The target was the transcriptional activator RfaH from Pseudomonadota.

Target sequence: MKHWYVVHTHANRELRASNNLLRQGFNVWLPQYRKKRRHAGRQEIVLRPLFPRYLFVRVNILEERWRTILSTLGVSNLIGNTDGPFLIEDDVIDAIQKRAGDDGIFELMPRKFVAGDKIKITSGPFAELEAIFHTESDTDRALVLLNLMGRDVRTSVSRQDIEEI

Starting minibinder sequence: MENEELKKIFEKIFDKLLDKLLNAKDEKEFEKYQKLMIIFLELYQKFFSGGSLSDKDKEVIKLLLDL

This is the structural model for those sequences.
């Protein structure tokens, strides 16, 4: 019977380990989430491991050559003890997977701001400046009060471009 | 402790940690719950694979319940 197990990877090798395990024919799941980052002055969306250095493999340890997992590039070990790897029940994995989007990628929930909250702008010409949250203008936009030269200026920014101080 | 009661406790902790991770307010809180979730998954695997939980393991479980 196949069960889920936890693979511990080398740092920053989660995708490498996942791809190498998939190439060997293992059923592999690497949970990922979307993260904004700046690259060459541009903001972009990248995929990051939800659990750094950890991914899941579904295998029957009684019938498969599961020890080849241990020699796979990017894999540090298979979590367990001297008696064998430790399983995770299907219900736990299913509960995690239910929280992912339809493409299997996790979306972090944005924090709700209320009027008067101090926020920092994270992108655009006003990046790193502090402002006061005023209101949501629509689903993806917010109006903030930015103090420029002693005057409060109402500015529309993407909701994803503000963060709590 | 009975396996079914402890399983329910693990399920509660798991749901709470996942909820806190996905709803973290900033990167510091997100990284905190990433680490706590990893610790929890290792405890979960140990228990459900027939391993014995140490007194330290049980203290961690209690702390995670109180989050």
């Amino acid at each position: 019977m196949k069960h889920w197990y936890v693979v511990h990877t080398h740092a920053n090798r989660e995708l490498r380990a996942s791809n190498n395990l998939l190439r060997q024919g293992f059923n592999v799941w690497l949970p990922q989430y979307r993260k904004k980052r700046r690259h060459a002055g541009r903001q972009e969306i990248v995929l990051r491991p939800l659990f750094p250095r950890y991914l899941f493999v579904r295998v029957n340890i009684l019938e498969e050559r599961w020890r080849t997992i241990l020699s796979t590039l990017g894999v540090s070990n298979l979590i367990g003890n001297t008696d064998g790897p430790f399983l995770i029940e299907d219900d736990v994995i299913d509960a995690i997977q239910k929280r992912a989007g339809d493409d299997g990628i996790f979306e972090l929930m944005p924090r709700k701001f209320v009027a008067g909250d101090k926020i920092k702008i994270t992108s655009g010409p006003f990046a790193e400046l502090e402002a006061i949250f005023h209101t949501e203008s629509d689903t993806d936009r917010a109006l903030v009060l930015l103090n420029l030269m002693g005057r409060d200026v109402r500015t529309s920014v993407s909701r994803q471009d503000i963060e709590e101080i | 402790m009975e396996n079914e009661e402890l399983k329910k406790i693990f399920e509660k902790i798991f749901d709470k940690l996942l909820d806190k991770l996905l709803n973290a307010k900033d990167e510091k809180e997100f990284e905190k719950y990433q680490k706590l979730m990893i610790i929890f998954l290792e405890l979960y695997q140990k228990f459900f694979s027939g391993g014995s939980l140490s007194d330290k393991d049980k203290e961690v479980i209690k702390l995670l319940l109180d989050l």

All structures were modelled rather than measured, so every effect on binding should be read as a prediction.

## Variant 1: positions 30 and 38

The starting design, as the first lead, received Phe30 to Trp and Ile38 to Glu in helix 2. Phe30 had rested against target Tyr33, Leu50 and Leu108, and Ile38 against target Phe51 and Tyr54. The predicted effect was strongly negative, and no reliable complex emerged. A larger ring may have crowded its site, or a carboxylate may have suited the aromatic surface poorly.

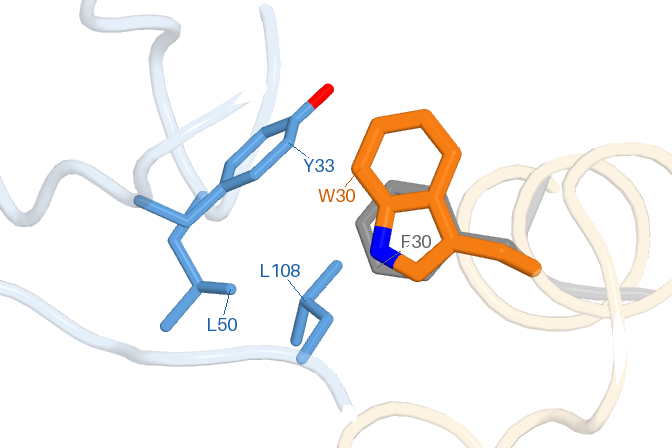
Phe30 to Trp beside target Tyr33, Leu50 and Leu108, with the old side chain gray, the new one orange and target residues blue. Throughout, dashed lines are the polar contacts of just the one model drawn; the text counts only contacts that most of the models share.

## Variant 2: positions 46 and 49

Lys46 to Leu and Ser49 to Tyr altered the end of helix 2. Lys46 had grazed target Phe86, while Ser49 touched that residue and hydrogen-bonded to the target's Leu87 backbone. The pair was predicted to be neutral and was not kept. Leu46 settled against target Phe86, and Tyr49 met target Leu87 and hydrogen-bonded to target Glu89, apparently an even trade.

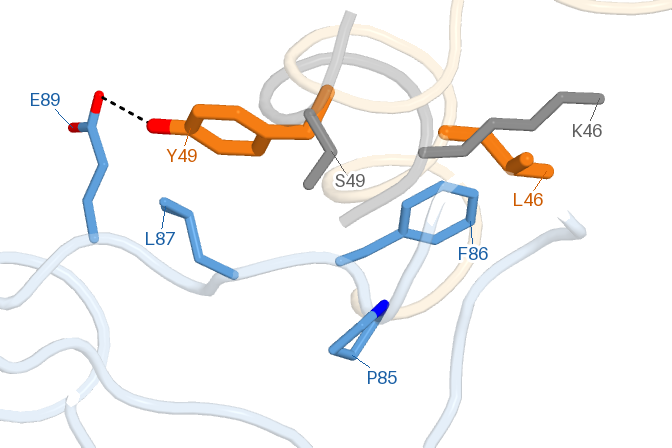
Ser49 to Tyr and Lys46 to Leu near target Phe86, Leu87 and Glu89.

## Variant 3: positions 22, 41, 45 and 49

This variant combined Leu22 to Ser, Leu41 to Tyr, Gln45 to Tyr and Ser49 to Leu. In helix 1, Leu22 had contacted target Arg99 and Phe106 and shared a backbone hydrogen bond with target Met109. Leu41 had skimmed target Phe56, Ile88 and Val92, while Gln45 and Ser49 bonded to the target backbone at Phe86 and Leu87. The variant scored far below the current lead and could not be placed confidently. Lost hydrophobic contact and crowding by the tyrosines were both plausible causes.

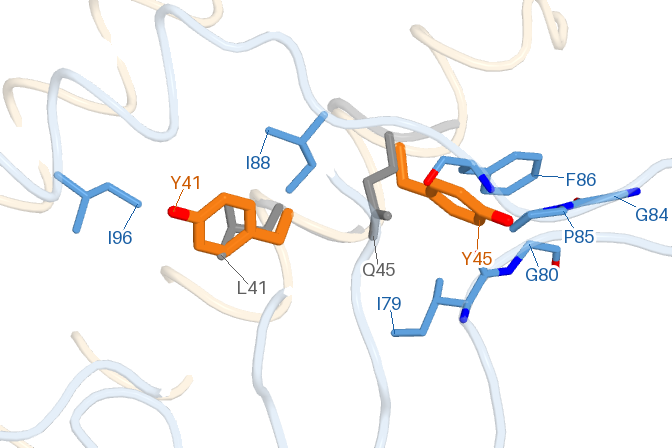
Gln45 to Tyr and Leu41 to Tyr, overlaid on the earlier pose near target Ile79, Phe86, Ile88 and Ile96.

## Variant 4: positions 30 and 48

Phe30 to Arg and Phe48 to Leu replaced rings lying against target Tyr33, Leu50 and Leu108 and against target Glu89, respectively. Affinity was expected to fall sharply. No dependable binding mode remained, perhaps because a charge had entered the hydrophobic site around binder position 30.

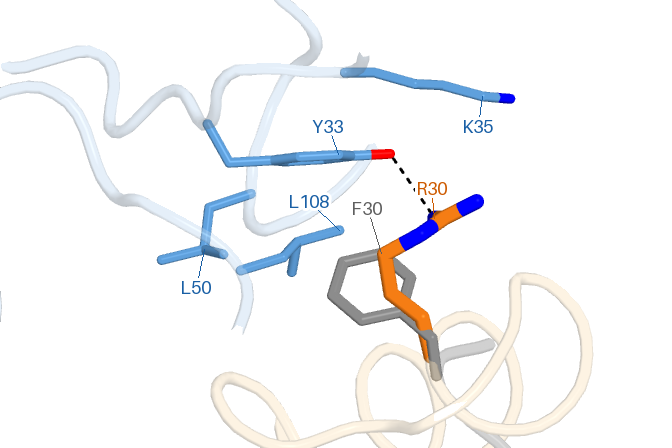
Phe30 to Arg among target Tyr33, Lys35, Leu50 and Leu108.

## Variant 5: positions 24 and 25

Ala24 to Pro and Lys25 to Arg lay in the loop between the helices. Ala24 had lacked a consistent partner, and Lys25 had only brushed target Arg111. The modelled interaction became much stronger, making this the current lead. Pro24 formed a backbone hydrogen bond with target Arg111. Arg25 lay against target Arg111 and Phe113, bonded to the target's Lys112 backbone and formed salt bridges with target Asp117 and Glu164. Proline probably stiffened the loop, and the new contacts seemed to outweigh nearby like charges, although neither substitution was tested alone.

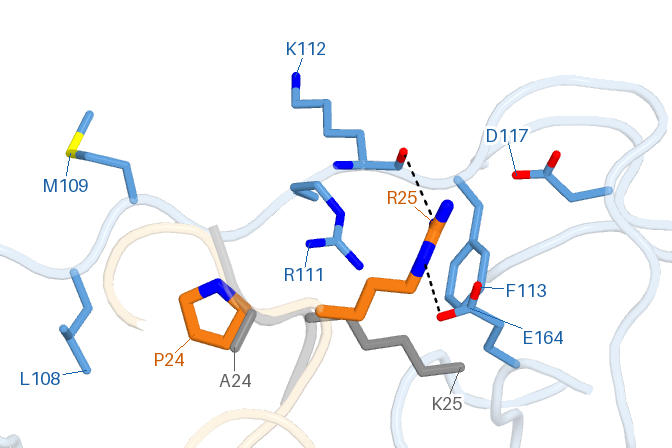
Lys25 to Arg and Ala24 to Pro near target Arg111, Phe113, Asp117 and Glu164, with the old binder overlaid on the new pose.

## Variant 6: positions 22 and 34

Leu22 to Asp was paired with Gln34 to Lys. Leu22 had engaged target Arg99, Phe106 and Met109, while Gln34, in helix 2, had touched target Pro52 and bonded to the target's Leu50 backbone. The pair was predicted to be highly deleterious. Asp22 formed a salt bridge with target Arg99 and Lys34 leaned on target Leu50, which apparently could not repay the lost packing and hydrogen bonds.

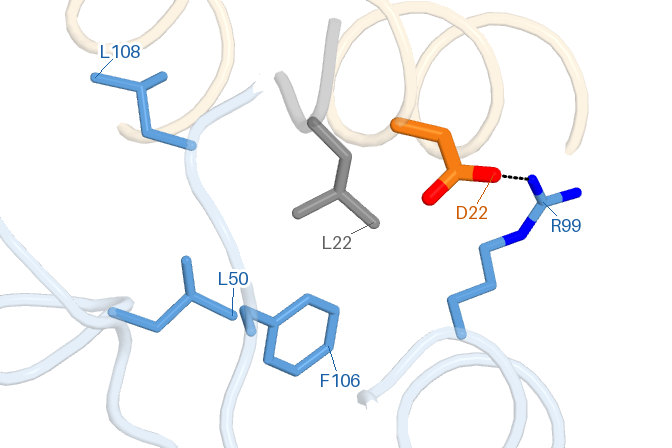
Leu22 to Asp beside target Arg99, Phe106 and Leu108.

## Variant 7: positions 7 and 21

Helix 1 received Lys7 to Leu and Leu21 to Ala. Lys7 had formed a salt bridge with target Glu89, and Leu21 had covered target Leu50 and Phe51. The predicted effect was negative. Leu7 found no stable partner and Ala21 merely grazed target Leu108, so either the missing charge pair or the reduced hydrophobic contact could have been responsible.

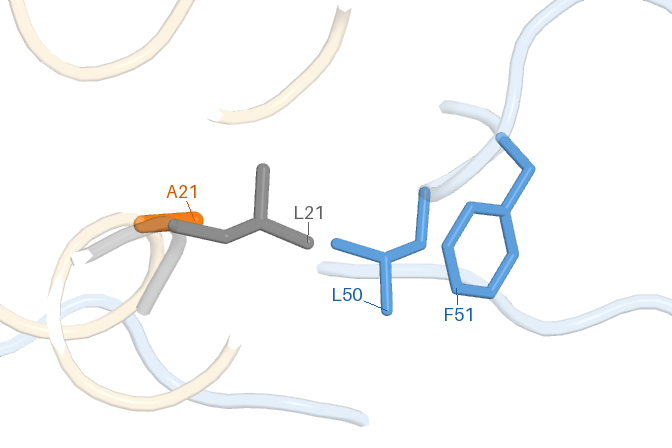
Leu21 to Ala next to target Leu50 and Phe51.

## Variant 8: positions 20 and 23

Lys20 to Gln and Asn23 to Glu changed two neighbours of target Arg111: the lysine had placed a like charge nearby, and the asparagine had supplied packing and a backbone hydrogen bond. The variant scored level with the current lead and was set aside. Gln20 made no lasting contact, Glu23 made only faint ones, and binder Arg25 lost some of its own. Relief of repulsion may have offset these losses.

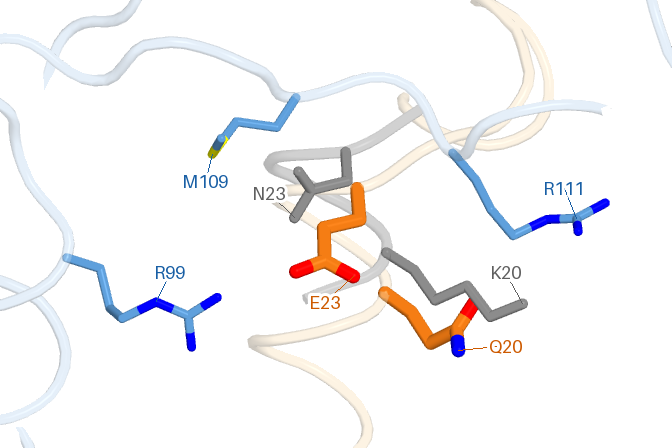
Asn23 to Glu and Lys20 to Gln near target Arg99, Met109 and Arg111.

## Variant 9: positions 25 and 38

Arg25 to His replaced the loop's partner for target Asp117 and Glu164, and Ile38 to Arg replaced a contact with target Phe51 and Tyr54. Predicted affinity was essentially unchanged, and the current lead stood. His25 lay against target Arg111, Lys112, Phe113 and Glu164, with a backbone hydrogen bond to target Arg159. Arg38 still touched target Tyr54 and bonded to the target's Pro52 backbone. Both positions seemed able to exchange one kind of contact for another.

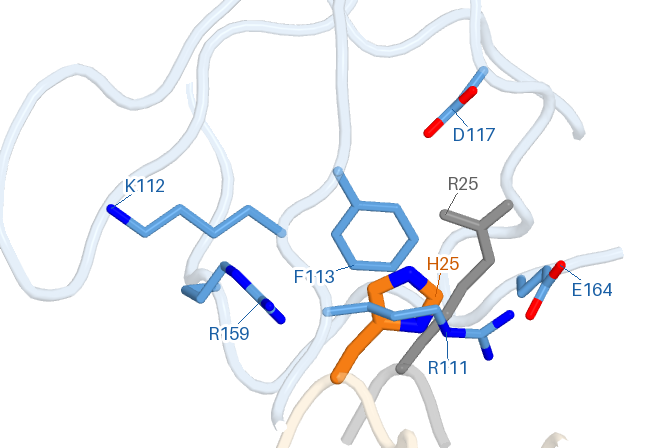
Arg25 to His among target Arg111, Phe113, Arg159 and Glu164.

## Variant 10: positions 38, 42, 45 and 48

Helix 2 received Ile38 to Val, Glu42 to Lys, Gln45 to Ala and Phe48 to Lys. Ile38 had touched target Phe51 and Tyr54, Glu42 had hydrogen-bonded to that tyrosine, Gln45 had contacted target Val6, Ile79, Phe86 and Ile88, and Phe48 had rested on target Glu89. The combination was expected to enhance affinity and became the current lead. Val38 preserved its packing, Lys42 kept the hydrogen bond and reached target Ile79, and Ala45 retained only target Phe86. Lys48 plausibly suited the acidic target Glu89 better than a phenyl ring had, but the contacts did not clearly explain the gain.

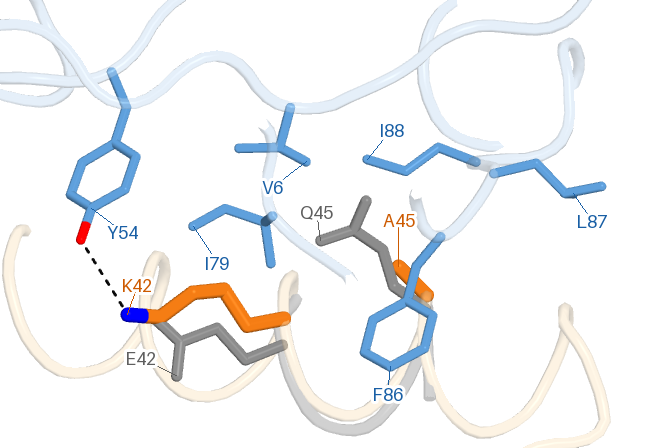
Gln45 to Ala and Glu42 to Lys near target Tyr54, Ile79 and Phe86.

## Variant 11: positions 19, 25 and 27

Asp19 to Asn, Arg25 to Tyr and Glu27 to Asp changed residues that had formed salt bridges with target Arg99, Glu164 and Lys35, respectively. The predicted effect was neutral, and none was retained. Asn19 hydrogen-bonded to target Arg99, Tyr25 lay along target Arg111, Lys112, Phe113 and Glu164, and Asp27 lost contact. These salt bridges therefore appeared replaceable or dispensable.

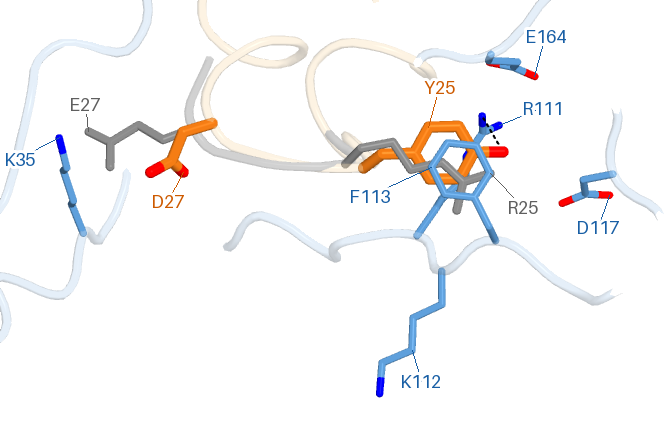
Arg25 to Tyr and Glu27 to Asp with target Lys35, Arg111, Phe113 and Glu164.

## Variant 12: positions 37, 44 and 51

Met37 to Phe, Tyr44 to Asp and Gly51 to Val were made together. Met37 had contacted target Phe51 and Tyr44 target Val92, while Gly51, in the loop after helix 2, had no regular partner. The variant scored above the current lead and replaced it. Phe37 spanned target Phe51 and Ile96, Val51 reached target Phe86, and binder Leu41 gained contact with target Phe56. The added hydrophobic packing probably outweighed the near loss of contact at Asp44.

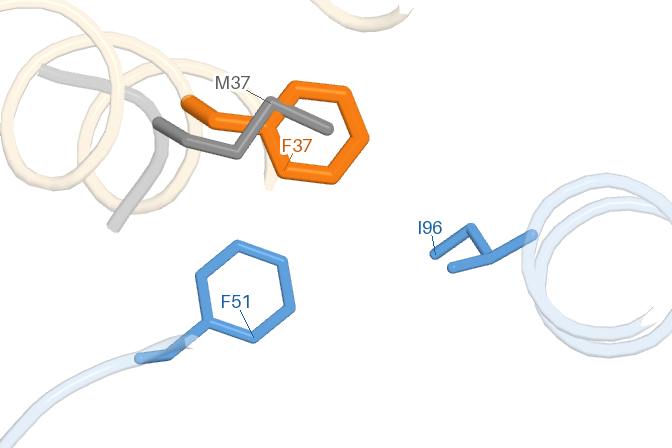
Met37 to Phe beside target Phe51 and Ile96.

## Variant 13: positions 25, 34, 44 and 45

The substitutions were Arg25 to Leu, Gln34 to Phe, Asp44 to Phe and Ala45 to Gly. Arg25 had engaged target Arg111, Phe113 and Glu164, and Gln34 the target's Leu50 backbone. Asp44 had brushed target Val92, and Ala45 had touched target Phe86. The modelled interaction became far weaker, with no trustworthy pose. Phenylalanine could not reproduce the side-chain hydrogen bond of Gln34, and glycine may have loosened helix 2.

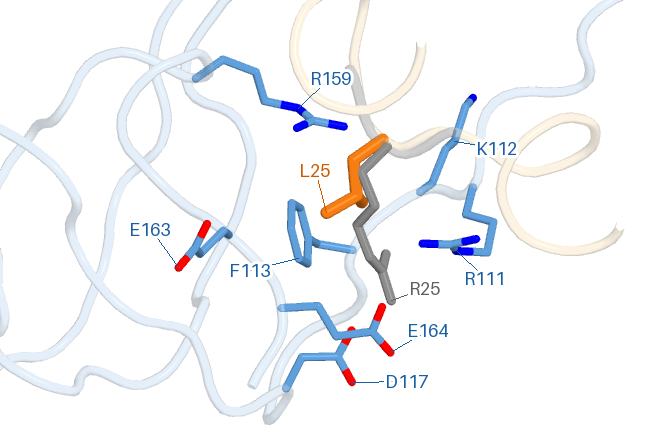
Arg25 to Leu, overlaid on the earlier pose near target Arg111, Phe113 and Glu164.

## Variant 14: positions 19, 22, 23 and 25

Asp19 to Pro, Leu22 to Val, Asn23 to Glu and Arg25 to Met spanned the end of helix 1 and the loop. The first two residues had contacted target Arg99, and the others target Arg111, among other partners. The set was predicted to be neutral and was not adopted. Pro19 and Glu23 made only glancing contacts, but Val22 stayed against target Arg99, and Met25 took over the backbone hydrogen bond to target Met109. The loop seemingly compensated by rearranging its contacts.

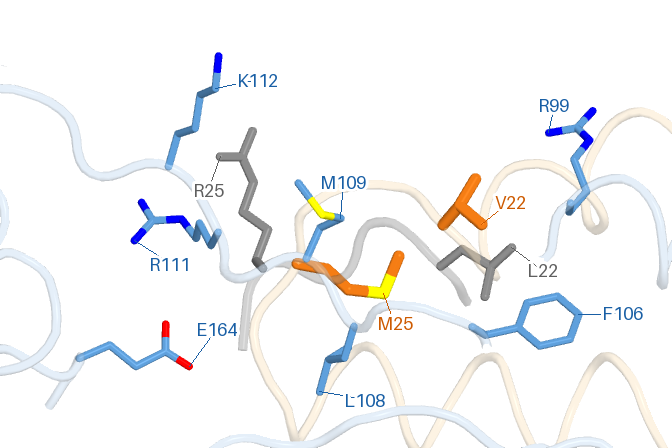
Arg25 to Met and Leu22 to Val near target Arg99, Phe106, Met109 and Arg111.

## Variant 15: positions 20, 21, 46 and 48

Lys20 to Phe and Leu21 to Val accompanied Lys46 to Met and Lys48 to Arg. Lys20 had sat near target Arg111, Leu21 on target Leu50 and Phe51, and Lys46 on target Phe86, while Lys48 formed a salt bridge with target Glu89. These changes were expected to reduce affinity. Phe20 made little contact and Met46 kept its partner. Val21 no longer reached target Leu50 and Arg48 lacked the salt bridge, and either loss could have explained the decline.

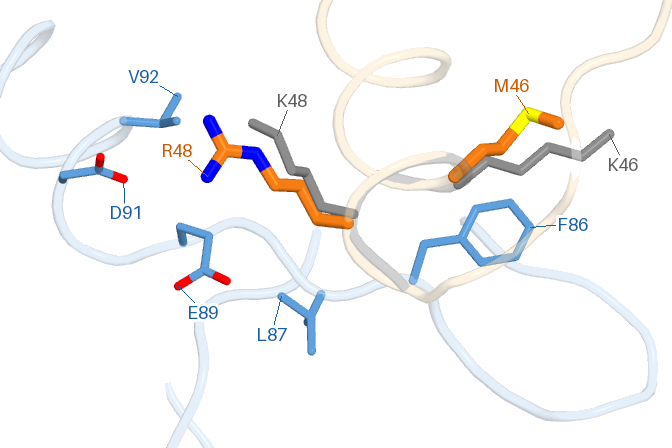
Lys48 to Arg and Lys46 to Met near target Phe86 and Glu89.

## Variant 16: positions 21, 22, 30 and 37

Leu21 to Arg, Leu22 to Arg, Phe30 to Met and Phe37 to Met changed residues that had together covered target Tyr33, Leu50, Phe51, Ile96, Phe106 and Leu108. The variant scored far below the current lead, and its placement was uncertain. Two arginines were probably ill suited to a hydrophobic surface bordered by target Arg99.

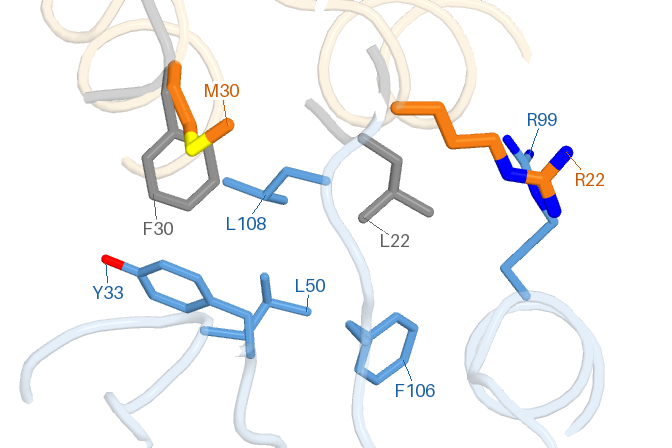
Leu22 to Arg and Phe30 to Met, overlaid on the earlier pose near target Tyr33, Leu50, Arg99 and Phe106.

## Variant 17: positions 18, 21, 45 and 46

This variant carried Leu18 to Gln, Leu21 to Phe, Ala45 to Ile and Lys46 to Tyr. Leu18 had lain against target Ile96 and Arg99, Leu21 against target Leu50 and Phe51, and the other two against target Phe86. The predicted effect was severely negative. With no reliable complex to inspect, polarity at position 18 and excess bulk elsewhere remained only possible explanations.

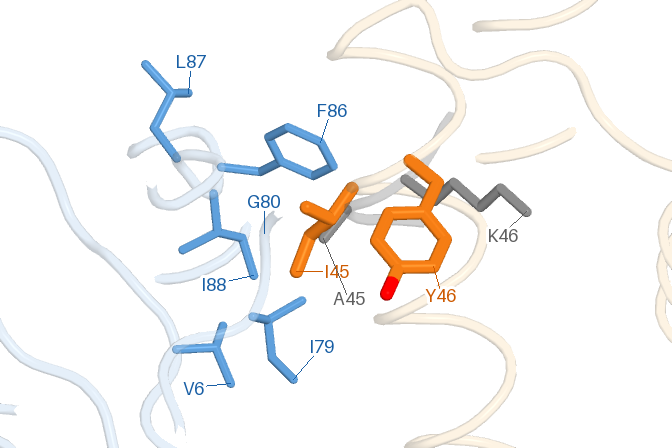
Ala45 to Ile and Lys46 to Tyr near target Val6, Ile79, Phe86 and Ile88.

## What the predictions favored

Variant 12 was the best design and scored far above the start. It carried Ala24 to Pro, Lys25 to Arg, Met37 to Phe, Ile38 to Val, Glu42 to Lys, Tyr44 to Asp, Gln45 to Ala, Phe48 to Lys and Gly51 to Val.

Final sequence: MENEELKKIFEKIFDKLLDKLLNPRDEKEFEKYQKLFVIFLKLDAKFKSGVSLSDKDKEVIKLLLDL

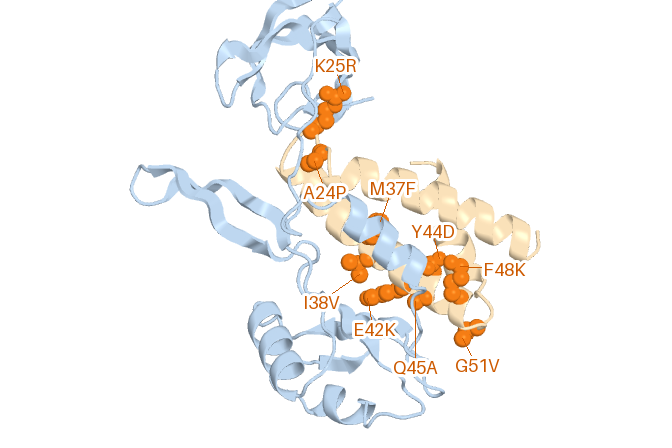
The final complex, with the target pale blue, the binder pale orange and side chains that differ from the start as orange spheres.

Because substitutions always came in groups, preferences at single positions remained inferences. The predictions favored a hydrophobic centre of binder Phe14, Leu18, Leu21, Leu22, Phe30 and Phe37, covering target Tyr33, Leu50, Phe51, Val92, Ile96, Phe106 and Leu108, with binder Gln34 hydrogen-bonding to the target backbone. Every variant that replaced Leu21, Phe30 or Gln34 scored lower, whereas position 22 tolerated valine.

Around this centre, the models favored a Pro24 and Arg25 loop lying along target Arg111, Lys42 by target Tyr54, Lys48 by target Glu89, and Ala45 and Val51 on target Phe86. Binder positions 19, 25 and 38 accepted varied chemistry. The predictions argued against polar or charged side chains in the hydrophobic centre, resizing binder residues 21 or 30, and glycine or bulky hydrophobic side chains at binder position 45.